Nanobody substitutions at the interface with toxin YafO

The target was YafO, a bacterial toxin. Its site combined a strand near the N-terminus with neighbouring helices, including one near the C-terminus.

Target sequence: MIRVFTSKLLVEALTPEERQALIADFKQYKAGILPAAFGKDVPYDHAFNLDVIKQEQVRHIHLAESSVGFPVLLTQMKRTSDTHLAYCRGFRNDNCYLLMAILQPNAHQLARSNQVMYQLGVMAQLFRQKF

Starting nanobody: QVQLVETGGGLVQAGGSLRLSCAASGNTSYIDKMGWYRQAPGKQRELVAAITRGGNTNYADSVQGRFTISRDNAKNAVYLQMNSLTPEDTAVYFCNADVADDPGELFFEQYWGQGTQVTVSS

Folding the sequences together gives this model.
């Protein structure tokens, strides 16, 4: 049984319907069912990423930019976009996850911002200290 | 953890009214937003109305002016008064709550009730 939390940032950025749909997709994803909206899922582990991002194991999922989702035949690793869901797993409780932010537009450019990434790193750190 | 229980659903003729109630129990100290969603057969779940701890409301366009959401913070309960019902309002109605992890309100978890059926006959 997994537990999914959202940051205050996401609560303020999404309508209740959008948040409910995202959480449902994320729970299905972690139960082994790849949603049409979800693509490539990788950590932020490049040399330019801040240490806190790497230490807290912040990851991102590429999100489909159309309502239809990614093409069904495309493998997950080939499903790329410039809209990314940043998230992390709990430290003590490996069934807990925090959805932190949707980086858009130009998520790759936003991920090079130390201000943006520091906020995500601190969120992940606080979450993982509690969970 | 929080548990949500809906009551008040049923069968009603078009033009009629129903009042739904939802009571929260368990670790309820930090419930922030509560609301109602509905799901008709073959459709996705959609927001009907939401209300914050401070009383700010948000309604779907299709129910604006006919439905009223209200909240009793002391009882951790939310209510939906549904007037001028039409067959398009037929659905299972689910109570929803956002619960903050602590007074800091940094991390939020959604909770859902089991749903109550509302059927509006013509």
């Amino acid at each position: 049984m997994i537990r999914v939390f959202t940051s205050k940032l996401l609560v303020e950025a999404l309508t209740p319907e959008e948040r409910q749909a995202l959480i449902a997709d994320f729970k299905q994803y972690k139960a082994g069912i790849l949603p049409a909206a979800f693509g490539k899922d990788v950590p932020y582990d490049h040399a330019f990423n801040l240490d806190v991002i790497k230490q807290e194991q912040v990851r991102h999922i590429h999100l489909a930019e159309s309502s239809v989702g990614f093409p069904v035949l495309l493998t997950q690793m080939k499903r790329t976009s410039d809209t990314h869901l940043a998230y992390c797993r709990g430290f003590r409780n490996d069934n807990c996850y925090l959805l932190m932010a949707i980086l858009q537009p130009n998520a790759h450019q936003l991920a090079r911002s130390n201000q943006v990434m520091y906020q995500l790193g601190v969120m992940a750190q606080l979450f993982r200290q509690k969970f | 953890q929080v548990q949500l229980v809906e009551t008040g659903g049923g069968l009603v003729q078009a033009g009629g009214s129903l009042r739904l109630s939802c009571a929260a129990s368990g670790n309820t100290s930090y419930i922030d937003k509560m609301g109602w969603y509905r799901q008709a057969p073959g459709k996705q779940r959609e927001l009907v109305a939401a209300i914050t701890r401070g009383g700010n409301t948000n309604y779907a366009d299709s129910v604006q002016g006919r439905f009223t959401i209200s909240r009793d913070n002391a009882k951790n309960a939310v209510y939906l008064q549904m007037n001028s019902l039409t067959p398009e309002d037929t659905a299972v109605y689910f109570c929803n709550a956002d619960v903050a992890d602590d007074p800091g309100e940094l991390f939020f978890e959604q909770y859902w009730g089991q749903g109550t059926q509302v059927t509006v006959s013509s």

Residues are numbered sequentially along each chain, without an antibody numbering scheme. All structures and binding effects here were computed, and experiments would be needed to confirm them.

At the start, the nanobody's CDR3 loop made backbone hydrogen bonds with target Thr6 and Lys8, while its acidic side chains paired with target Arg3, Arg19 and Lys130. Binder Phe107 nestled among target Phe5, Leu98, Leu126 and Phe127, and the framework rested against target Pro16, Glu17 and Gln20. Each candidate was compared with the baseline, meaning the best design up to that point. All substitutions were in the nanobody.

1. Gln110 to Thr changed a CDR3 residue that lay against target Gln20. Predicted binding improved, and this candidate became the baseline. Thr110 kept the packing and added a hydrogen bond to Gln20, so its short side chain probably held a hydroxyl within easy reach of the amide. Elsewhere, binder Tyr37 lost contact with target Glu17, and binder Lys33 came close to target Arg19.

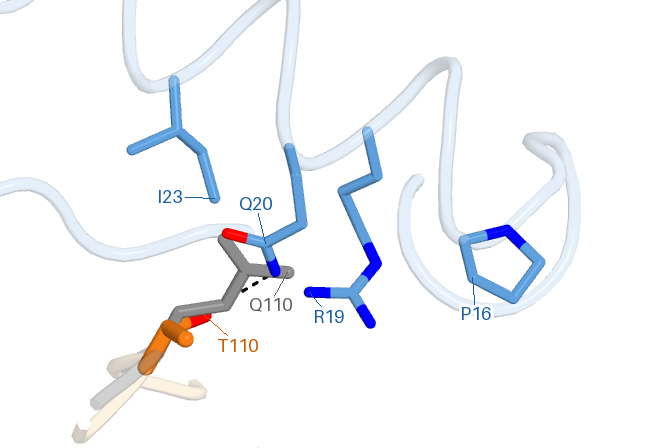
Gln110 to Thr near target Pro16, Arg19, Gln20 and Ile23, with the old side chain gray, the new one orange and target residues blue. These views use one predicted model apiece and draw its polar contacts as dashes; the discussion ignores those that don't recur across predictions.

2. Phe108 to Leu replaced a CDR3 ring that touched target Lys8 and Val11, at a position whose backbone bonded to target Thr6. Predicted binding was essentially unchanged, and Phe stayed. Leucine retained the backbone bond and the Val11 contact but left Lys8, suggesting that packing against this lysine was dispensable.

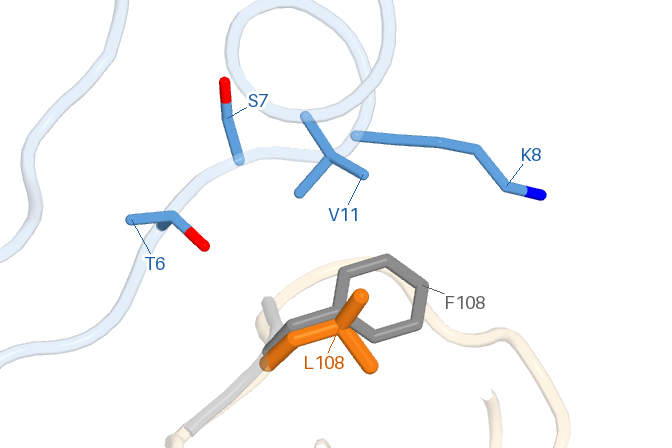
Phe108 to Leu beside target Thr6, Ser7, Lys8 and Val11.

3. Lys33 to Thr came together with Phe108 to Tyr. In CDR1, Lys33 had hydrogen-bonded to the backbone of target Val11 while sitting near target Arg19; Phe108 had the contacts just described. The candidate came out far ahead in the prediction, and both substitutions were carried forward. Thr33 settled against target Pro16, Tyr108 preserved the phenylalanine's contacts, and binder Asp98 gained a hydrogen bond to target Gln20. Relief of repulsion between positive charges was a plausible reason, although neither substitution was tested alone.

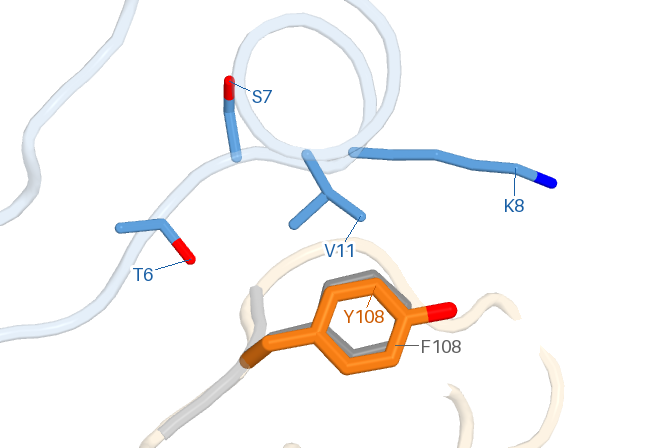
Phe108 to Tyr with target Thr6, Ser7, Lys8 and Val11.

4. Asp32 to Asn removed a charge from a CDR1 residue that only grazed target Val11. The prediction hardly moved, so the baseline stood. Asparagine made the same marginal contact, and the position was probably too peripheral for its charge to matter.

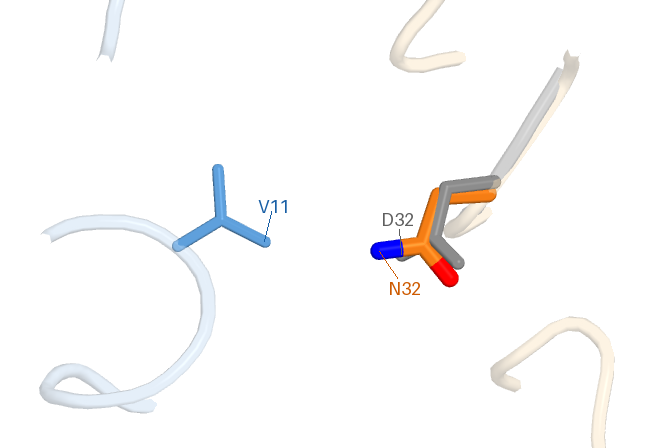
Asp32 to Asn next to target Val11.

5. Leu106 to Pro altered a CDR3 residue that shared a backbone hydrogen bond with target Lys8. This candidate finished about level in the prediction and was not kept. Proline, which has no backbone NH, lost the bond but leaned on Lys8, while binder Tyr108 stopped doing so. Binder Glu105 also reached target Leu126, so the gains may have offset the losses.

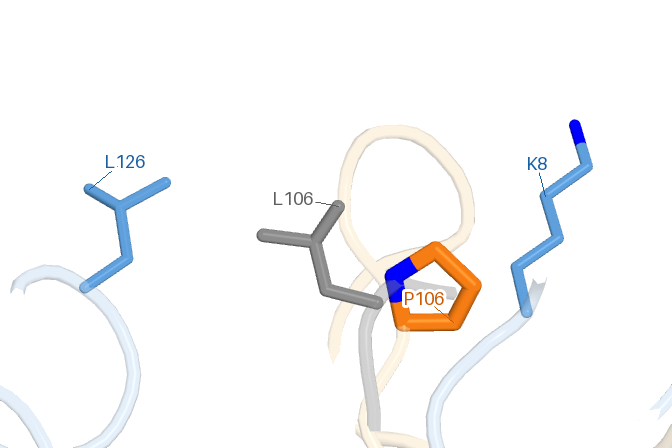
Leu106 to Pro with target Lys8 and Leu126.

6. Ala50 to Leu enlarged a CDR2 side chain resting on target Pro16. Predicted binding stayed much the same, and Ala remained. Leucine still touched only Pro16, so the extra bulk apparently added little. Binder Leu47 and Pro103 gained backbone hydrogen bonds to target Glu17 and Lys130, respectively, while binder Asp98 lost its bond to target Gln20.

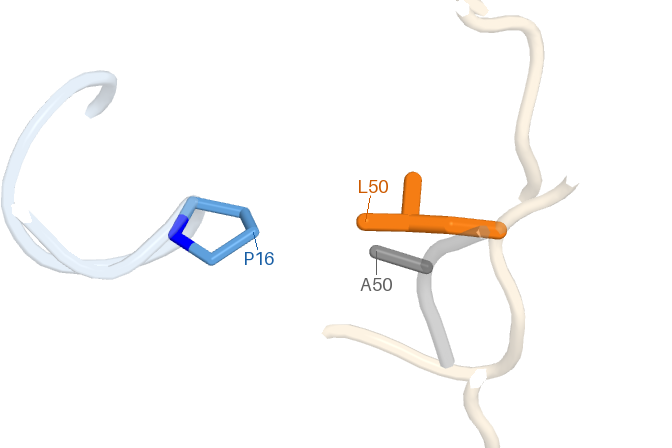
Ala50 to Leu beside target Pro16.

7. Tyr108 to Val removed the ring lying against target Lys8 and Val11. The candidate came out behind in the prediction and was dropped. Valine preserved the backbone bond to target Thr6 but lost both packing contacts, and binder Asp98 no longer bonded to target Gln20. Since leucine had been tolerated earlier, the likely problem was that valine was too short to reach Val11.

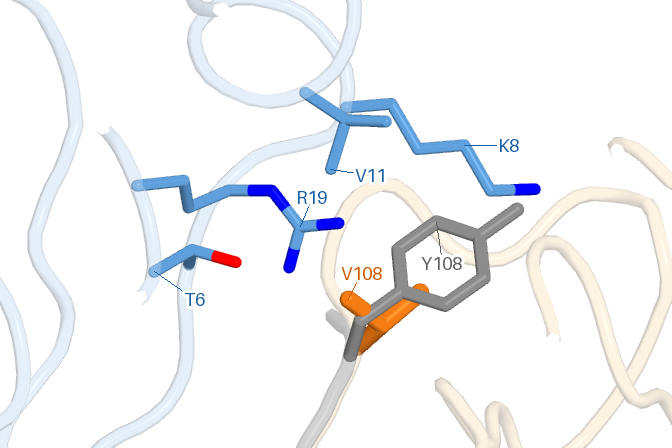
Tyr108 to Val among target Thr6, Lys8, Val11 and Arg19.

8. Asp98 to Asn and Asp101 to Gly neutralized two CDR3 acids. Asp98 had formed a salt bridge with target Arg19 and a hydrogen bond with target Gln20, while Asp101 had paired with target Lys130. Predicted binding was reduced, and neither was retained. Both new residues merely brushed the target. Lost charge pairing was the likely cost, but its division between the positions remained unknown.

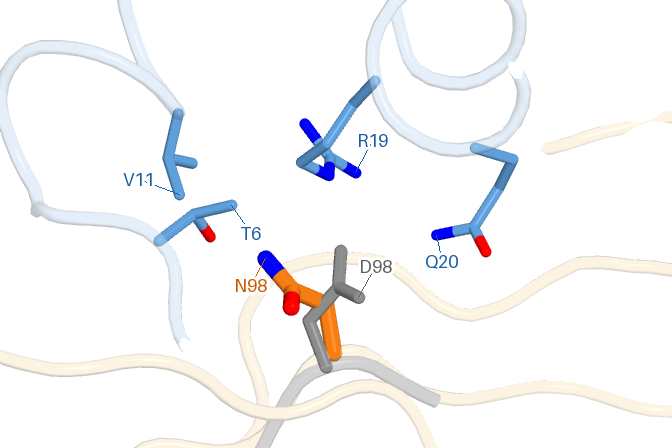
Asp98 to Asn near target Thr6, Val11, Arg19 and Gln20.

9. Glu109 to Ser shortened a CDR3 residue that formed a salt bridge with target Arg3 and lay against target Phe5. Predicted binding was sharply reduced, so Glu stayed. Serine still touched Phe5, but the salt bridge disappeared, as did the contact between binder Phe107 and Phe5. The glutamate probably supplied an important charge pair and may also have helped seat its aromatic neighbour.

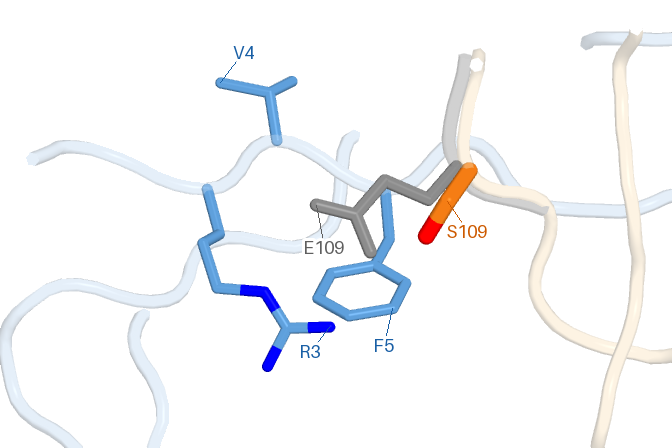
Glu109 to Ser alongside target Arg3, Val4 and Phe5.

10. Asp102 to Glu was combined with Tyr108 to Trp, both in CDR3. Asp102 had paired with target Lys130, and Tyr108 had contacted target Thr6, Lys8 and Val11. The pair fell far behind in the prediction and was discarded. Glu102 found no lasting partner, while Trp108 kept Thr6 and Val11 but left Lys8. The missing salt bridge, the bulkier ring or both could have been responsible.

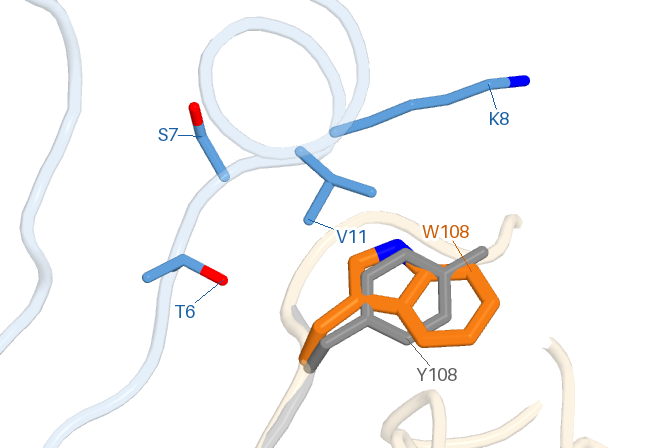
Tyr108 to Trp beside target Thr6, Ser7, Lys8 and Val11.

11. Leu106 to Asp accompanied Thr110 to Pro. Leu106 had bonded through its backbone to target Lys8, and Thr110 had both touched and hydrogen-bonded to target Gln20. Predicted binding was greatly reduced, leaving the baseline in place. Asp106 kept the backbone bond, Pro110 exchanged Gln20 for target Ile23, and binder Phe107 gained contact with target Lys130. Losing Gln20 and constraining the backbone may have hurt, although a cost from the added charge could not be excluded.

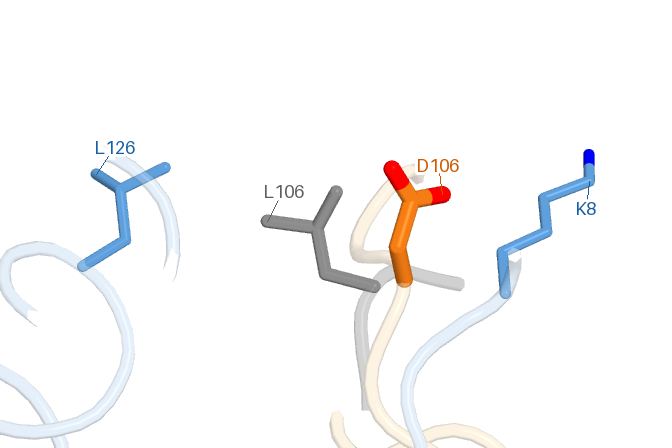
Leu106 to Asp near target Lys8 and Leu126.

12. Asp98 to Glu lengthened the acid that paired with target Arg19 and hydrogen-bonded to target Gln20. This candidate came out ahead in the prediction and became the baseline. Glu98 kept the salt bridge and gave up the Gln20 bond, while binder Thr33 gained a hydrogen bond to Arg19. The extra methylene may have let the arginine engage both binder residues at once.

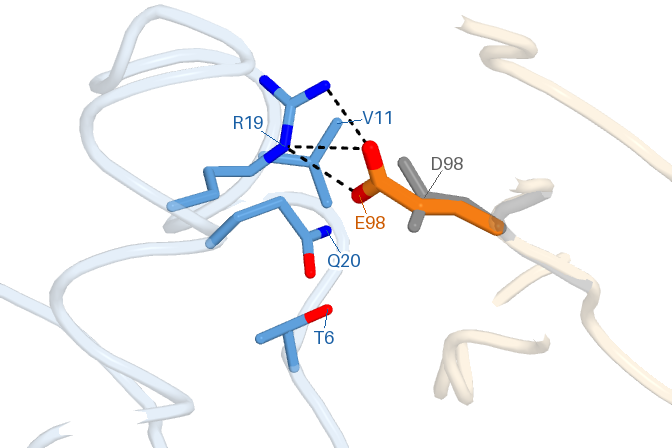
Asp98 to Glu with target Thr6, Val11, Arg19 and Gln20.

13. Tyr108 to Asp and Glu109 to Asp changed adjacent CDR3 residues. In the current baseline, Tyr108 contacted target Thr6 and Val11, and Glu109 engaged target Arg3 and Phe5. The prediction put this candidate far behind, and it was set aside. It could not be placed reliably on the target, so no new contacts could be assigned. Removing a ring while shortening the neighbouring acid might have unsettled this stretch of the loop.

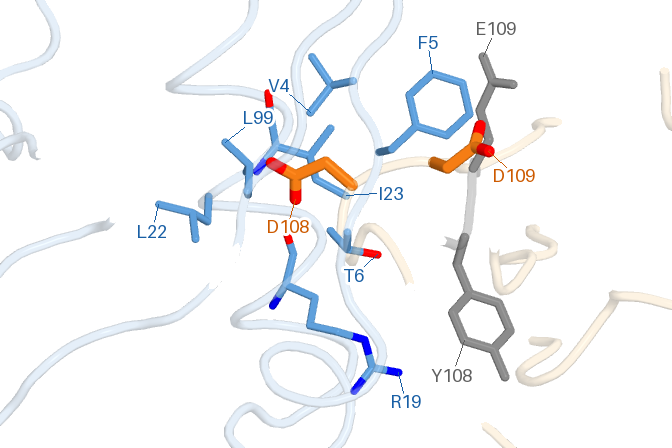
Tyr108 to Asp and Glu109 to Asp, overlaid on the earlier design's pose, near target Val4, Phe5, Thr6 and Arg19.

14. Ala50 to Gly removed the methyl group touching target Pro16. Predicted binding was reduced, and Ala was kept. Glycine made no persistent contact, and binder Thr33 lost its bond to target Arg19, although binder Glu98 gained one to target Gln20. Together with the leucine result, this suggested that Pro16 favored a nonpolar partner here and that a methyl was enough.

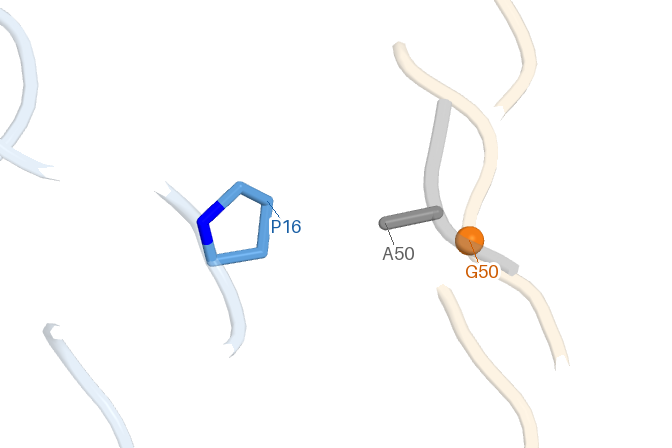
Ala50 to Gly next to target Pro16.

15. Tyr108 to Asp, now alone, replaced the ring on target Val11 with a short acid. It came out behind in the prediction and was not adopted. The backbone bond to target Thr6 survived, but the Val11 contact vanished and binder Thr33 left target Pro16. New hydrogen bonds from binder Leu47 and Glu98 to target Glu17 and Gln20 apparently did not compensate. As with valine, lost hydrophobic packing was the likely cause.

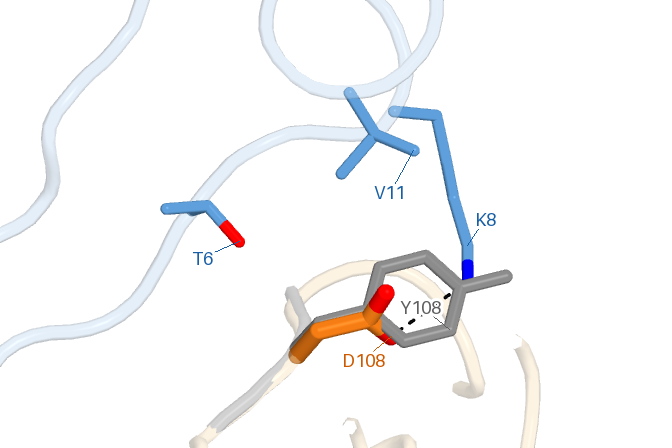
Tyr108 to Asp beside target Thr6, Lys8 and Val11.

16. Thr110 to Ser trimmed a methyl from the residue that touched and hydrogen-bonded to target Gln20. Predicted binding was about the same, and Thr remained. Serine lost the packing but kept the bond, suggesting that the hydroxyl mattered more than the methyl. Binder Leu47 also gained a backbone hydrogen bond to target Glu17.

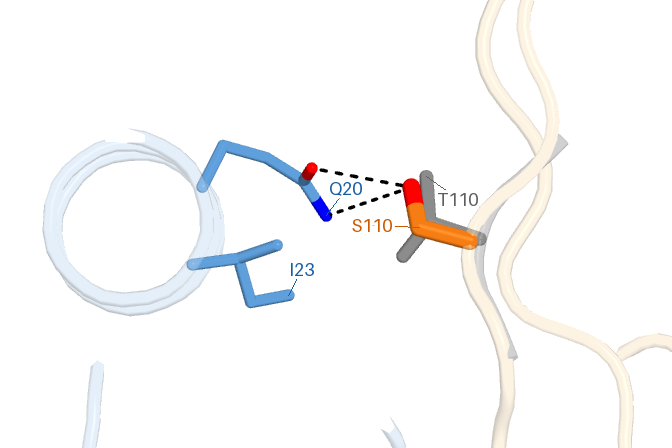
Thr110 to Ser with target Gln20 and Ile23.

17. Asp101 to Glu was paired with Leu106 to Gln. Asp101 had formed a salt bridge with target Lys130, and Leu106 a backbone bond with target Lys8. The prediction showed no real change, and the baseline held. Gln106 preserved its bond, whereas Glu101 left Lys130 and only skimmed target Arg3. Binder Phe107 lost contact with target Phe5, while binder Asp102 came to rest against Lys130, perhaps cushioning the losses.

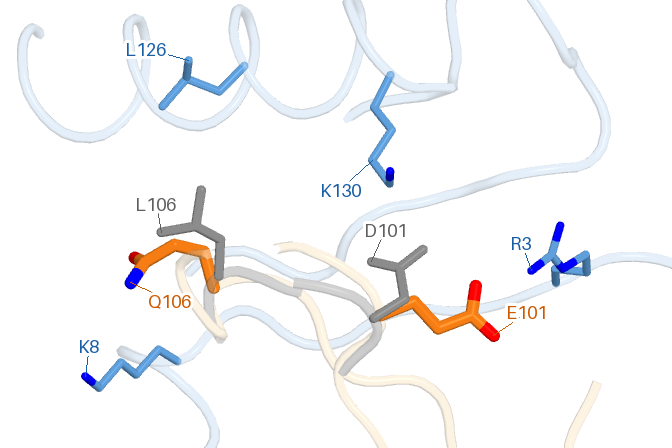
Leu106 to Gln and Asp101 to Glu near target Arg3, Lys8, Leu126 and Lys130.

The best design overall was candidate 12, which carried Lys33 to Thr, Asp98 to Glu, Phe108 to Tyr and Gln110 to Thr. Its predicted binding was greatly improved over the start, and its interface was modelled with confidence.

Final nanobody: QVQLVETGGGLVQAGGSLRLSCAASGNTSYIDTMGWYRQAPGKQRELVAAITRGGNTNYADSVQGRFTISRDNAKNAVYLQMNSLTPEDTAVYFCNAEVADDPGELFYETYWGQGTQVTVSS

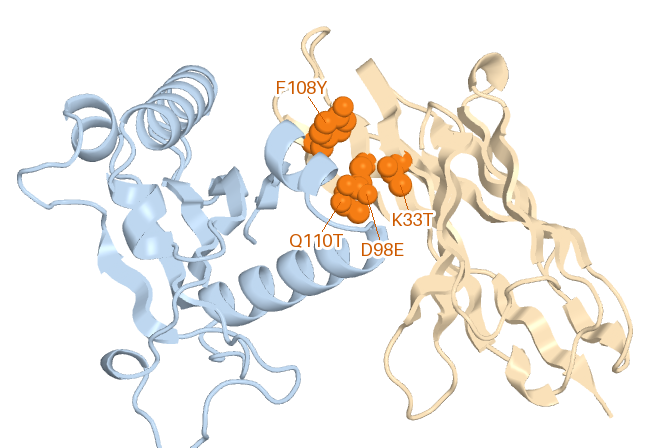
The whole final complex, with the target pale blue, the binder pale orange and side chains that differ from the start as orange spheres.

The predictions favored a CDR3 that held target Thr6 and Lys8 through its backbone and offered acids to the nearby arginines. Binder Glu109, opposite target Arg3, had the strongest support from a single substitution, and Glu was preferred over Asp at binder position 98, opposite target Arg19. An acid near target Lys130 also seemed useful, although positions 101 and 102 were changed only in combinations.

For packing, the predictions favored a largely hydrophobic side chain at binder position 108 long enough to reach target Val11, such as Tyr, Phe or Leu, and at least a methyl at position 50 against target Pro16. Binder Phe107 occupied the hydrophobic patch around target Leu98 and Phe127, but was never varied. A small hydroxyl residue suited position 110 beside target Gln20, and neutral Thr33 appeared to suit the surface by target Pro16 and Arg19.

The choices to avoid, on these predictions, were Ser at binder position 109, Val or Asp at 108, and Gly at 50. Paired substitutions raised less certain warnings against Lys at 33, Pro at 110 with Asp at 106, Trp at 108 with Glu at 102, and removing the acids at 98 and 101 together.